# Fitting a minibinder to a Vibrio pyocin immunity protein

This site posed a problem of mixed chemistry. Acidic side chains and hydrophobic patches lay close together on the target's strands, bordered by loops with exposed backbone groups. A binder had to cover the nonpolar surface while finding partners for the polar groups it buried.

The target was a pyocin immunity protein from Vibrio, possibly a single domain of it: MDSSNVIIQIDKQKYDNFIKENLSNENYKIYEDSLNYRKISVSDDDLIFEFNRKSNLLFSVEINDLSGKIFIPSEPFNNVMNRSQVQSFFGDPINSLPPRKALGIQTGWIEQYSWSDEQNLSVLIYHTYESEVIDGLIFMPASKVSWGEER

The starting design was a 74-residue helical minibinder: MKEELLEIKEDLKAFKKEKPGISLWFFFRRYSRKLRKLGPKRMLFPLAIVERAYEETGSSDPEVIIRAALEALE

Co-folded model of the target and the binder:
């Protein structure tokens, strides 16, 4: 599955059509743990699609395996890029969260970059704590990346 | 389950103290992802319940969120 072909469907493709066109020959799981989103997992969370329950539109594409076994990574990404190399390609991140430990898990940097001005999409890049290589990618509408305070 | 929810409450409080301008949306995004893949599976369902309570209440107050999550278990 080519990642560029599914990322362009964000905010455009409805759930039933997406499943029919992209996942008809795939084994997938449905997670019902969110009030706002329906989540589809392929290959044990290597790939996750989220659909807005109200609009039924594809909301996000999450890629947790950059090896290309199931999902061909979109250029420029590869499984050995570190945080410095990402920033050399994309420039400064729009926003960042530094490493944090909680729930028994040590996490690395999370950084937002612009992906498509035309579609108003961002990519959130999750880095490992130790080596800062890419650990995962989430493509989603830029306006929906919630950095702001909640009251 | 109650113990797990109270543990999450303390982690939410710590997040807010360390990052007082940042949405709890990032807490749930960061740790839901990791728990499904790598983390202690015992927290996966409890975190999902808390995230749902966060969605339902619209509150950023850990006490409000966890009270709602505990009531959902009743």
């Amino acid at each position: 599955m080519d990642s560029s072909n599914v990322i362009i469907q964000i905010d455009k493709q409805k759930y039933d059509n997406f499943i029919k066109e992209n996942l008809s020959n795939e084994n997938y799981k449905i997670y019902e743990d969110s009030l706002n989103y329906r989540k589809i997992s392929v290959s044990d969370d290597d790939l996750i699609f989220e659909f807005n329950r109200k609009s039924n539109l594809l909301f996000s594409v999450e890629i947790n395996d950059l090896s290309g076994k199931i999902f061909i990574p979109s250029e420029p990404f590869n499984n050995v890029m570190n945080r410095s190399q990402v920033q050399s390609f994309f420039g400064d991140p729009i926003n960042s969260l530094p490493p944090r430990k909680a729930l028994g898990i040590q996490t690395g940097w999370i950084e937002q970059y612009s992906w498509s001005d035309e579609q108003n999409l961002s990519v959130l890049i999750y880095h490992t704590y130790e080596s800062e290589v890419i650990d995962g990618l989430i493509f989603m509408p830029a306006s929906k990346v919630s950095w702001g305070e909640e009251r | 389950m109650k113990e797990e929810l109270l543990e999450i409450k303390e982690d939410l409080k710590a997040f807010k103290k360390e990052k007082p301008g940042i949405s709890l949306w990032f807490f749930f995004r960061r740790y839901s992802r990791k728990l499904r893949k790598l983390g202690p599976k015992r927290m996966l369902f409890p975190l999902a319940i808390v995230e749902r309570a966060y969605e339902e209440t619209g509150s950023s107050d850990p006490e409000v969120i966890i009270r709602a999550a505990l009531e959902a278990l009743e």

All structures were computed, and every verdict on binding came from a predicted score for the interface, not from a measurement. Each step mutated the working design, the best so far, and was compared with it. Below, mutated residues belong to the binder and their contact partners to the target.

## 1. Positions 8 and 18

The first step changed isoleucine 8 to phenylalanine and glutamate 18 to leucine, both in helix 1. The isoleucine had grazed the target's Leu103, and the glutamate had formed a salt bridge with Arg100.

The variant ranked far worse and could not be docked with confidence. Leucine cannot pair with arginine's charge, though the bulkier phenylalanine may also have been responsible.

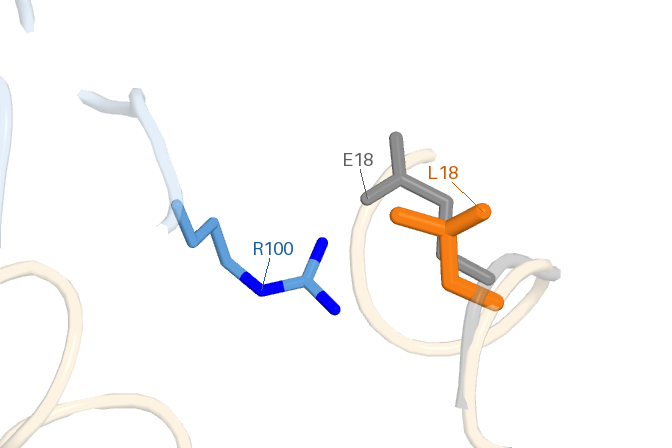
Glutamate 18 to leucine, laid onto the earlier pose near target Arg100, with the old side chain gray, the new one orange and target residues blue. In every panel, a dashed line is a polar contact in that particular model; the text counts only contacts that most of the models share.

## 2. Positions 14, 31 and 55

This step changed alanine 14 to lysine, tyrosine 31 to isoleucine and glutamate 55 to arginine. The alanine had sat beside Arg100. The tyrosine, in helix 2, had hydrogen-bonded to that arginine's backbone and rested on Ala102, Leu103 and Thr107. The glutamate, in helix 3, had hydrogen-bonded to Ser34 and the Leu35 backbone.

The result scored far below the working design, with no reliable placement. Losing the ring, adding positive charge near Arg100 and replacing a hydrogen-bond acceptor were all plausible causes.

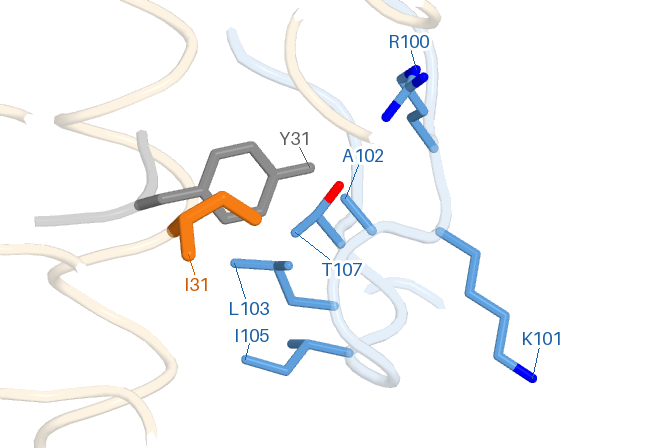
Tyrosine 31 to isoleucine, with target Arg100, Ala102, Leu103 and Thr107.

## 3. Positions 15, 18 and 36

The mutations were phenylalanine 15 to aspartate, glutamate 18 to serine and arginine 36 to glutamine. The first two residues had engaged Arg100, while the arginine had lain against the target's Tyr31 and Asp45, near Lys39.

This design also ranked far worse, and its binding mode was uncertain. Stripping both a ring and a salt bridge from Arg100 may have cost too much, as may removing the charge beside Asp45.

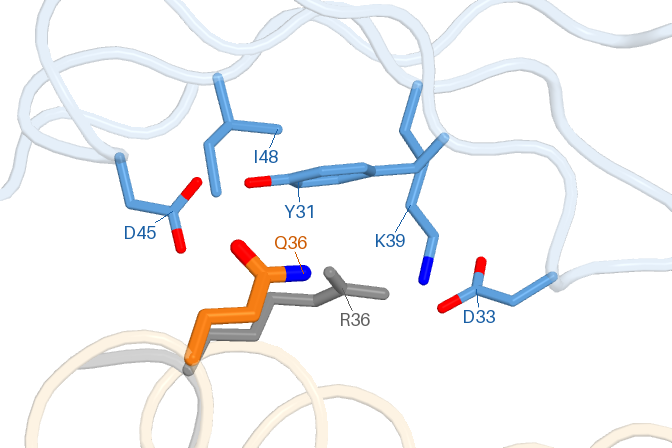
Arginine 36 to glutamine, laid onto the earlier pose near target Tyr31, Lys39 and Asp45.

## 4. Positions 35 and 55

Next came leucine 35 to methionine and glutamate 55 to aspartate. The leucine had touched Ile105, and the glutamate had bonded to the target's Ser34 and Leu35.

The ranking was essentially unchanged, so neither was kept. Methionine reached Leu103 as well as Ile105, while the shorter aspartate touched Leu35 without the hydrogen bonds. Either the effects cancelled or both were small.

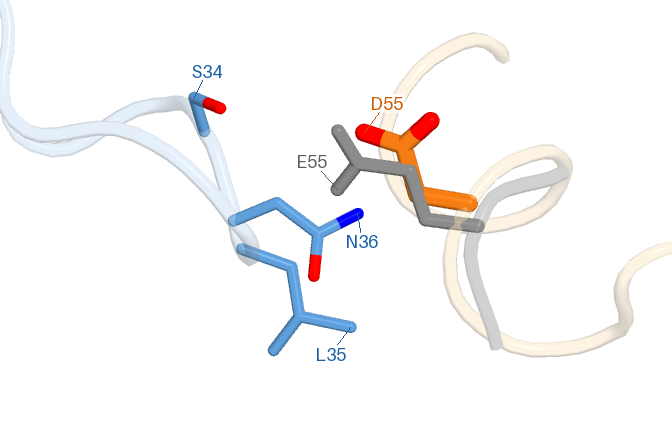
Glutamate 55 to aspartate, with target Ser34, Leu35 and Asn36.

## 5. Positions 26 and 33

Helix 2 received phenylalanine 26 to glutamate and arginine 33 to glutamate. The ring had nestled against Leu97, Ser146 and Trp147. The arginine had paired with Glu62 and Asp135, hydrogen-bonded to Asn64 and lain on Tyr126.

The variant fell far below the working design, and no dependable complex emerged. One new carboxylate would have faced hydrophobic surface and the other an acidic patch, so either could explain the loss.

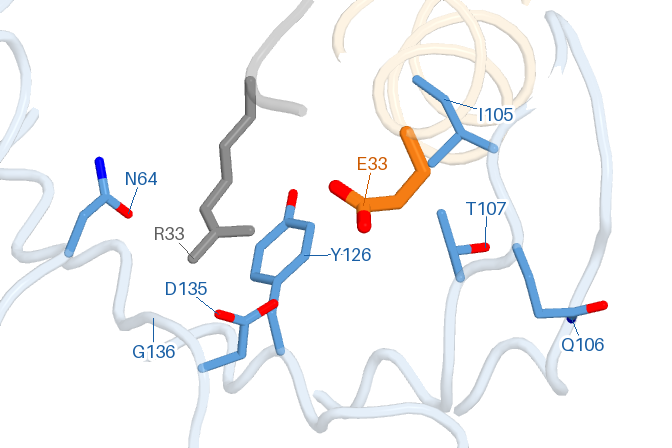
Arginine 33 to glutamate, laid onto the earlier pose near target Asn64, Tyr126 and Asp135.

## 6. Positions 19 and 26

This step changed lysine 19 to histidine and phenylalanine 26 to tryptophan. The lysine, in the loop after helix 1, had touched Pro98, and the phenylalanine had covered Leu97, Ser146 and Trp147.

The pair ranked better and became the working design. Tryptophan extended to Ile110, Leu124 and Val145 and hydrogen-bonded to the Ser146 backbone, while histidine added contact with Leu97. The larger ring probably filled the hydrophobic pocket more completely, although its share of the gain was not isolated.

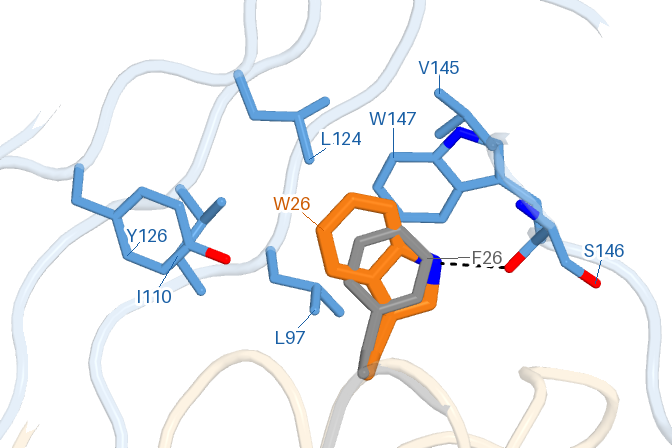
Phenylalanine 26 to tryptophan, with target Leu97, Ile110, Leu124, Val145, Ser146 and Trp147.

## 7. Positions 36 and 60

The mutations were arginine 36 to leucine and serine 60 to aspartate. The arginine had by now formed salt bridges with Asp33 and Asp45, and the serine had brushed Glu149 and Arg151.

A far worse ranking followed. Leucine merely touched Asp45, and the aspartate found no lasting partner. Leaving the target's acids without a countercharge was a likely cause.

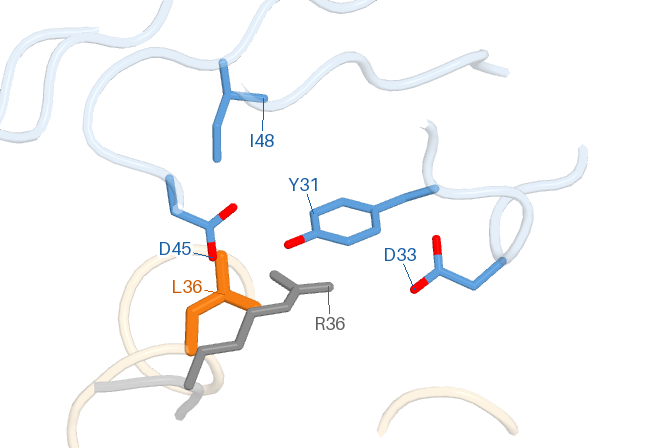
Arginine 36 to leucine, with target Tyr31, Asp33 and Asp45.

## 8. Positions 11, 23 and 54

This step combined aspartate 11 to glutamate, serine 23 to arginine and tyrosine 54 to arginine. The aspartate had contacted Arg100 and Ala102, the serine had bonded backbone to backbone with Trp147, and the tyrosine had made no persistent target contact.

The combination scored far below the working design and lacked a trustworthy pose. Arginine may have crowded the close backbone approach at position 23, or losing the tyrosine may have disturbed the binder's fold.

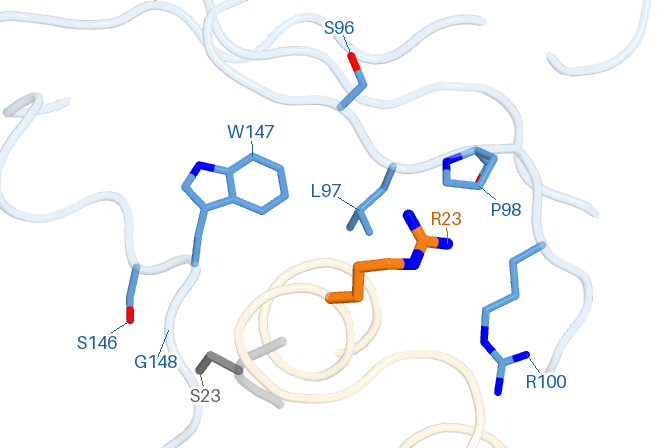
Serine 23 to arginine, laid onto the earlier pose near target Leu97, Ser146 and Trp147.

## 9. Positions 22, 39 and 51

Here the mutations were isoleucine 22 to methionine, glycine 39 to alanine and glutamate 51 to arginine. All had been marginal contacts: the isoleucine with Leu97, Trp147 and Glu149, the glycine with Ile105, and the glutamate with Lys39.

The design ranked worse. Methionine settled onto Leu97 and Trp147, and arginine paired with Asp33 but approached the like charge of Lys39. That repulsion, or loop strain from replacing glycine, may have outweighed the new contacts.

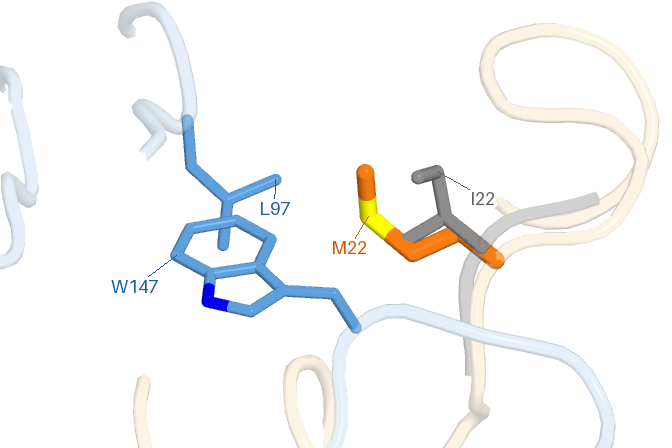
Isoleucine 22 to methionine, with target Leu97 and Trp147.

## 10. Positions 11, 26 and 31

Aspartate 11 to glutamate returned, alongside tryptophan 26 to glutamine and tyrosine 31 to glutamine. The aspartate had adjoined Ala102, the tryptophan had occupied the Leu97 pocket, and the tyrosine had covered Ala102, Leu103 and Thr107.

The variant ranked far worse, with no convincing placement. Flexible, polar glutamines probably could not replace the rings' broad nonpolar surfaces.

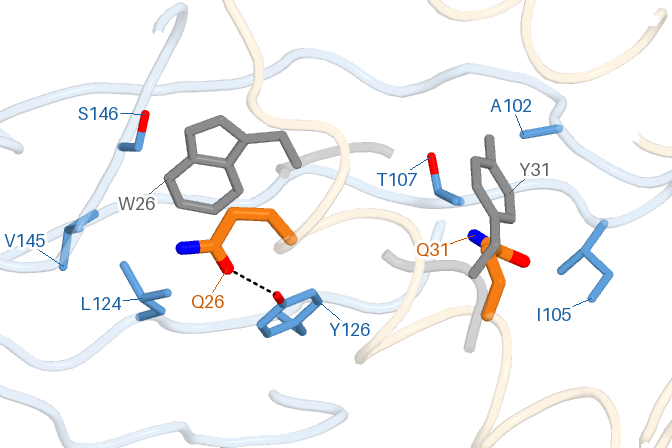
Tryptophan 26 to glutamine and tyrosine 31 to glutamine, with target Ala102, Thr107, Leu124 and Val145.

## 11. Positions 11, 34 and 45

This time aspartate 11 to glutamate came with lysine 34 to alanine and phenylalanine 45 to arginine. The aspartate had touched Arg100 and Ala102, and the lysine had rested on Ile105 and Thr107 while pairing with Asp135. The phenylalanine had no regular target partner.

This set scored above the working design and replaced it. The longer glutamate reached Leu103 and bonded to its backbone, alanine kept the Ile105 contact, and the new arginine stayed clear of the target. The binder's Lys37 took over the bridge to Asp135, perhaps making the old lysine dispensable. The result also suggested that the glutamate had not caused the losses in steps 8 and 10.

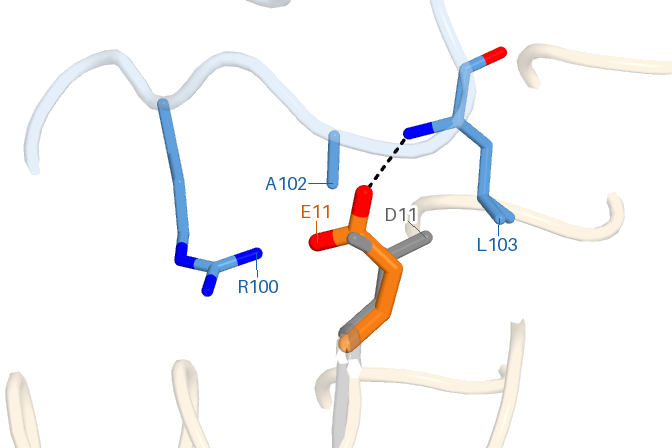
Aspartate 11 to glutamate, with target Arg100, Ala102 and Leu103.

## 12. Positions 21, 33 and 55

The step changed glycine 21 to glutamate, arginine 33 to methionine and glutamate 55 to aspartate. The glycine had made a backbone hydrogen bond with Glu149, the arginine had bridged Glu62 and Asp135, and the glutamate had gripped the target's Ser34 to Asn36 loop.

It ranked worse. Methionine lay against Glu62, Tyr126 and Ile138 but offered no charge, and the hydrogen bonds at positions 21 and 55 disappeared. Since the aspartate had been tolerated in step 4, the other mutations were likelier causes.

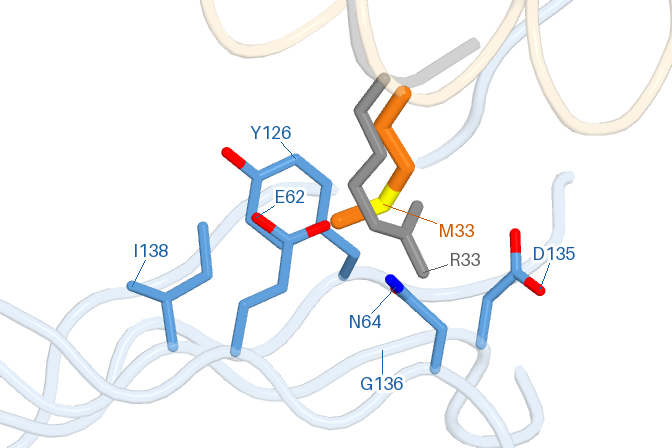
Arginine 33 to methionine, with target Glu62, Tyr126, Asp135 and Ile138.

## 13. Positions 11, 37 and 48

The mutations were glutamate 11 to tryptophan, lysine 37 to tyrosine and alanine 48 to histidine. The old residues had contacted Ala102 and Leu103, Asp135, and Asp33, respectively.

The variant scored far below the working design. Tryptophan touched only Leu103, tyrosine shifted to Asn64, and histidine remained on Asp33. Losing the Asp135 salt bridge and the bond to the Leu103 backbone may have contributed, as may the added bulk.

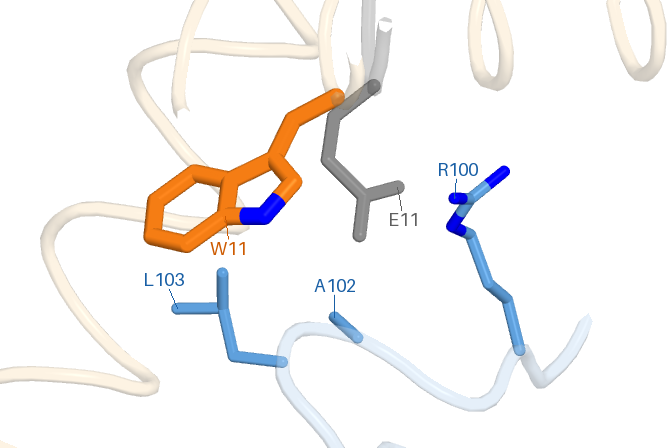
Glutamate 11 to tryptophan, with target Arg100, Ala102 and Leu103.

## 14. Positions 18, 36 and 56

This step made glutamate 18 to serine, arginine 36 to lysine and glutamate 56 to alanine. Position 18 had paired with Arg100, the arginine with Asp45 and Glu62, and position 56 had leaned on the target's Leu35.

The design ranked about level and was not adopted. Serine hydrogen-bonded to Arg100, while lysine and alanine made only glancing contacts. Unlike the earlier glutamine and leucine, lysine preserved the positive charge, which may have mattered more than particular salt bridges.

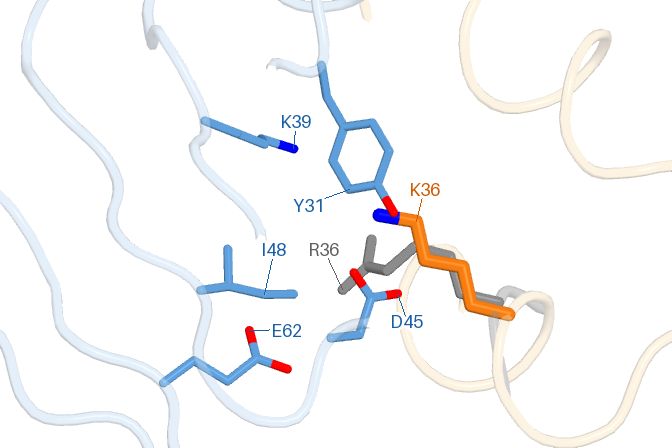
Arginine 36 to lysine, with target Tyr31, Asp45 and Glu62.

## 15. Positions 38, 40 and 46

Around the turn between helices 2 and 3 came leucine 38 to alanine, proline 40 to lysine and proline 46 to alanine. The leucine had skimmed Ile105, proline 40 had rested on it, and proline 46 had stood apart from the target.

The trio ranked better and was carried forward. Its own contacts scarcely changed, but the binder's Glu7, Phe27 and Leu35 now met Leu103. Removing the prolines may have let the helices settle around that residue; the direct contacts did not explain the gain.

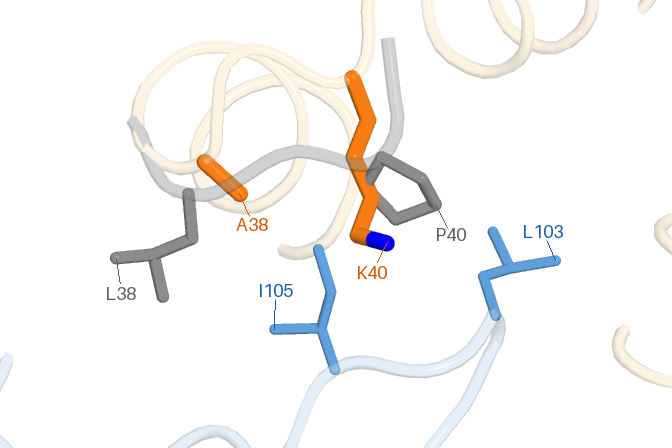
Proline 40 to lysine and leucine 38 to alanine, with target Leu103 and Ile105.

## 16. Positions 18 and 31

The mutations were glutamate 18 to aspartate and tyrosine 31 to phenylalanine. The glutamate had paired with Arg100, and the tyrosine had covered Ala102 and Leu103 while hydrogen-bonding to Thr107 and the Arg100 backbone.

Together they scored above the working design, and both were kept. Aspartate retained the salt bridge and lay closer against Arg100. Phenylalanine touched Arg100, Ala102 and Thr107 without hydrogen bonds. Given the earlier losses with isoleucine and glutamine, the ring seemed to matter more than the hydroxyl.

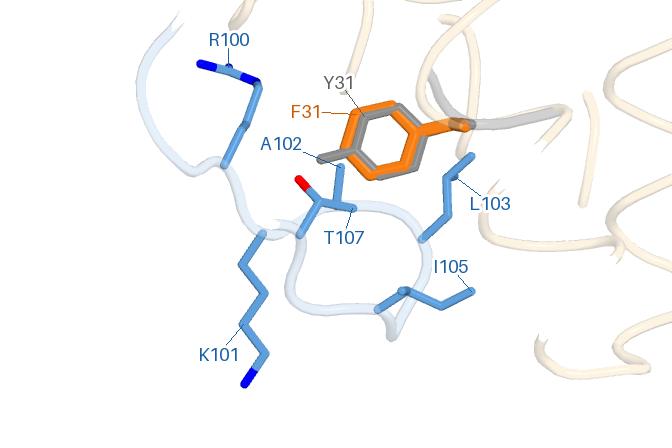
Tyrosine 31 to phenylalanine, with target Arg100, Ala102, Leu103 and Thr107.

## 17. Positions 18 and 48

This step changed aspartate 18 to serine and alanine 48 to asparagine. The aspartate had paired with Arg100, and the alanine had touched Asp33.

The ranking held steady, and the working design stayed. Each new side chain hydrogen-bonded to its predecessor's partner. As in step 14, a small polar residue appeared sufficient beside Arg100.

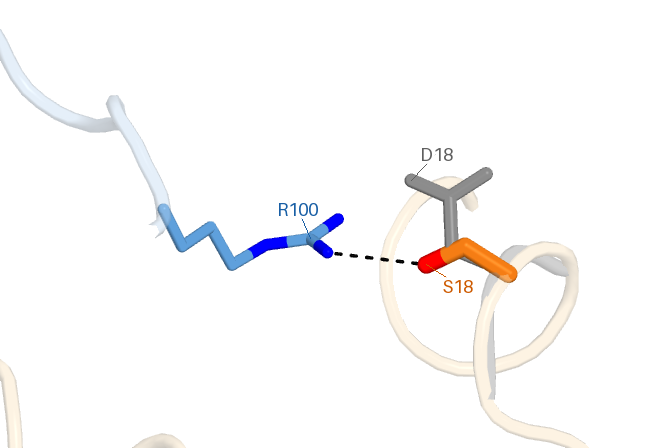
Aspartate 18 to serine, with target Arg100.

## What the target favored

The best design came from step 16 and carried the mutations of steps 6, 11, 15 and 16. It ranked far better than the start, with a confidently predicted interface: MKEELLEIKEELKAFKKDHPGISLWWFFRRFSRALRKAGKKRMLRALAIVERAYEETGSSDPEVIIRAALEALE

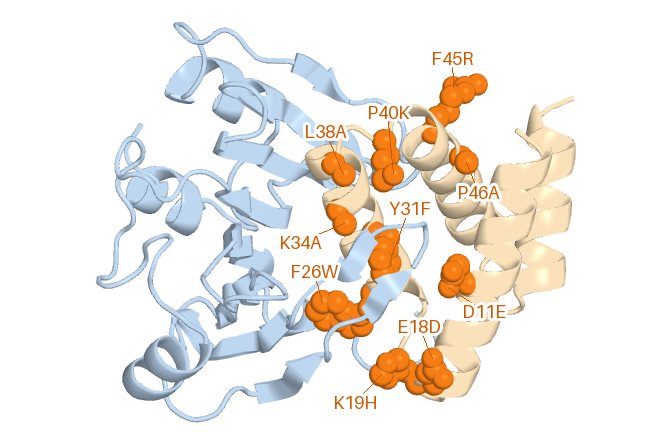
The final complex, with the target pale blue, the binder pale orange and side chains that differ from the start as orange spheres.

Because mutations came in groups, each preference remained an inference. The predictions favored an interface centred on binder helix 2: tryptophan at 26 in the pocket of target Leu97, Ile110, Leu124, Val145 and Trp147, and an aromatic ring at 31 against Arg100, Ala102 and Thr107. They also favored positive charge facing the target's acids, with arginine at binder position 33, arginine or lysine at 36, and lysine at 37. The binder's Arg30, never mutated, bonded to the target's Thr107 and nearby backbone.

At the edges, the better-ranked designs surrounded target Leu103 with side chains, including glutamate at binder position 11. They met target Arg100 with phenylalanine at 15 and an acid or serine at 18, and kept the binder's Gly21 and Ser23 for close backbone pairing. The predictions argued against polar replacements for the rings at 26 and 31, neutral or acidic residues facing the target's acids, and extra bulk at positions 11, 21 and 23.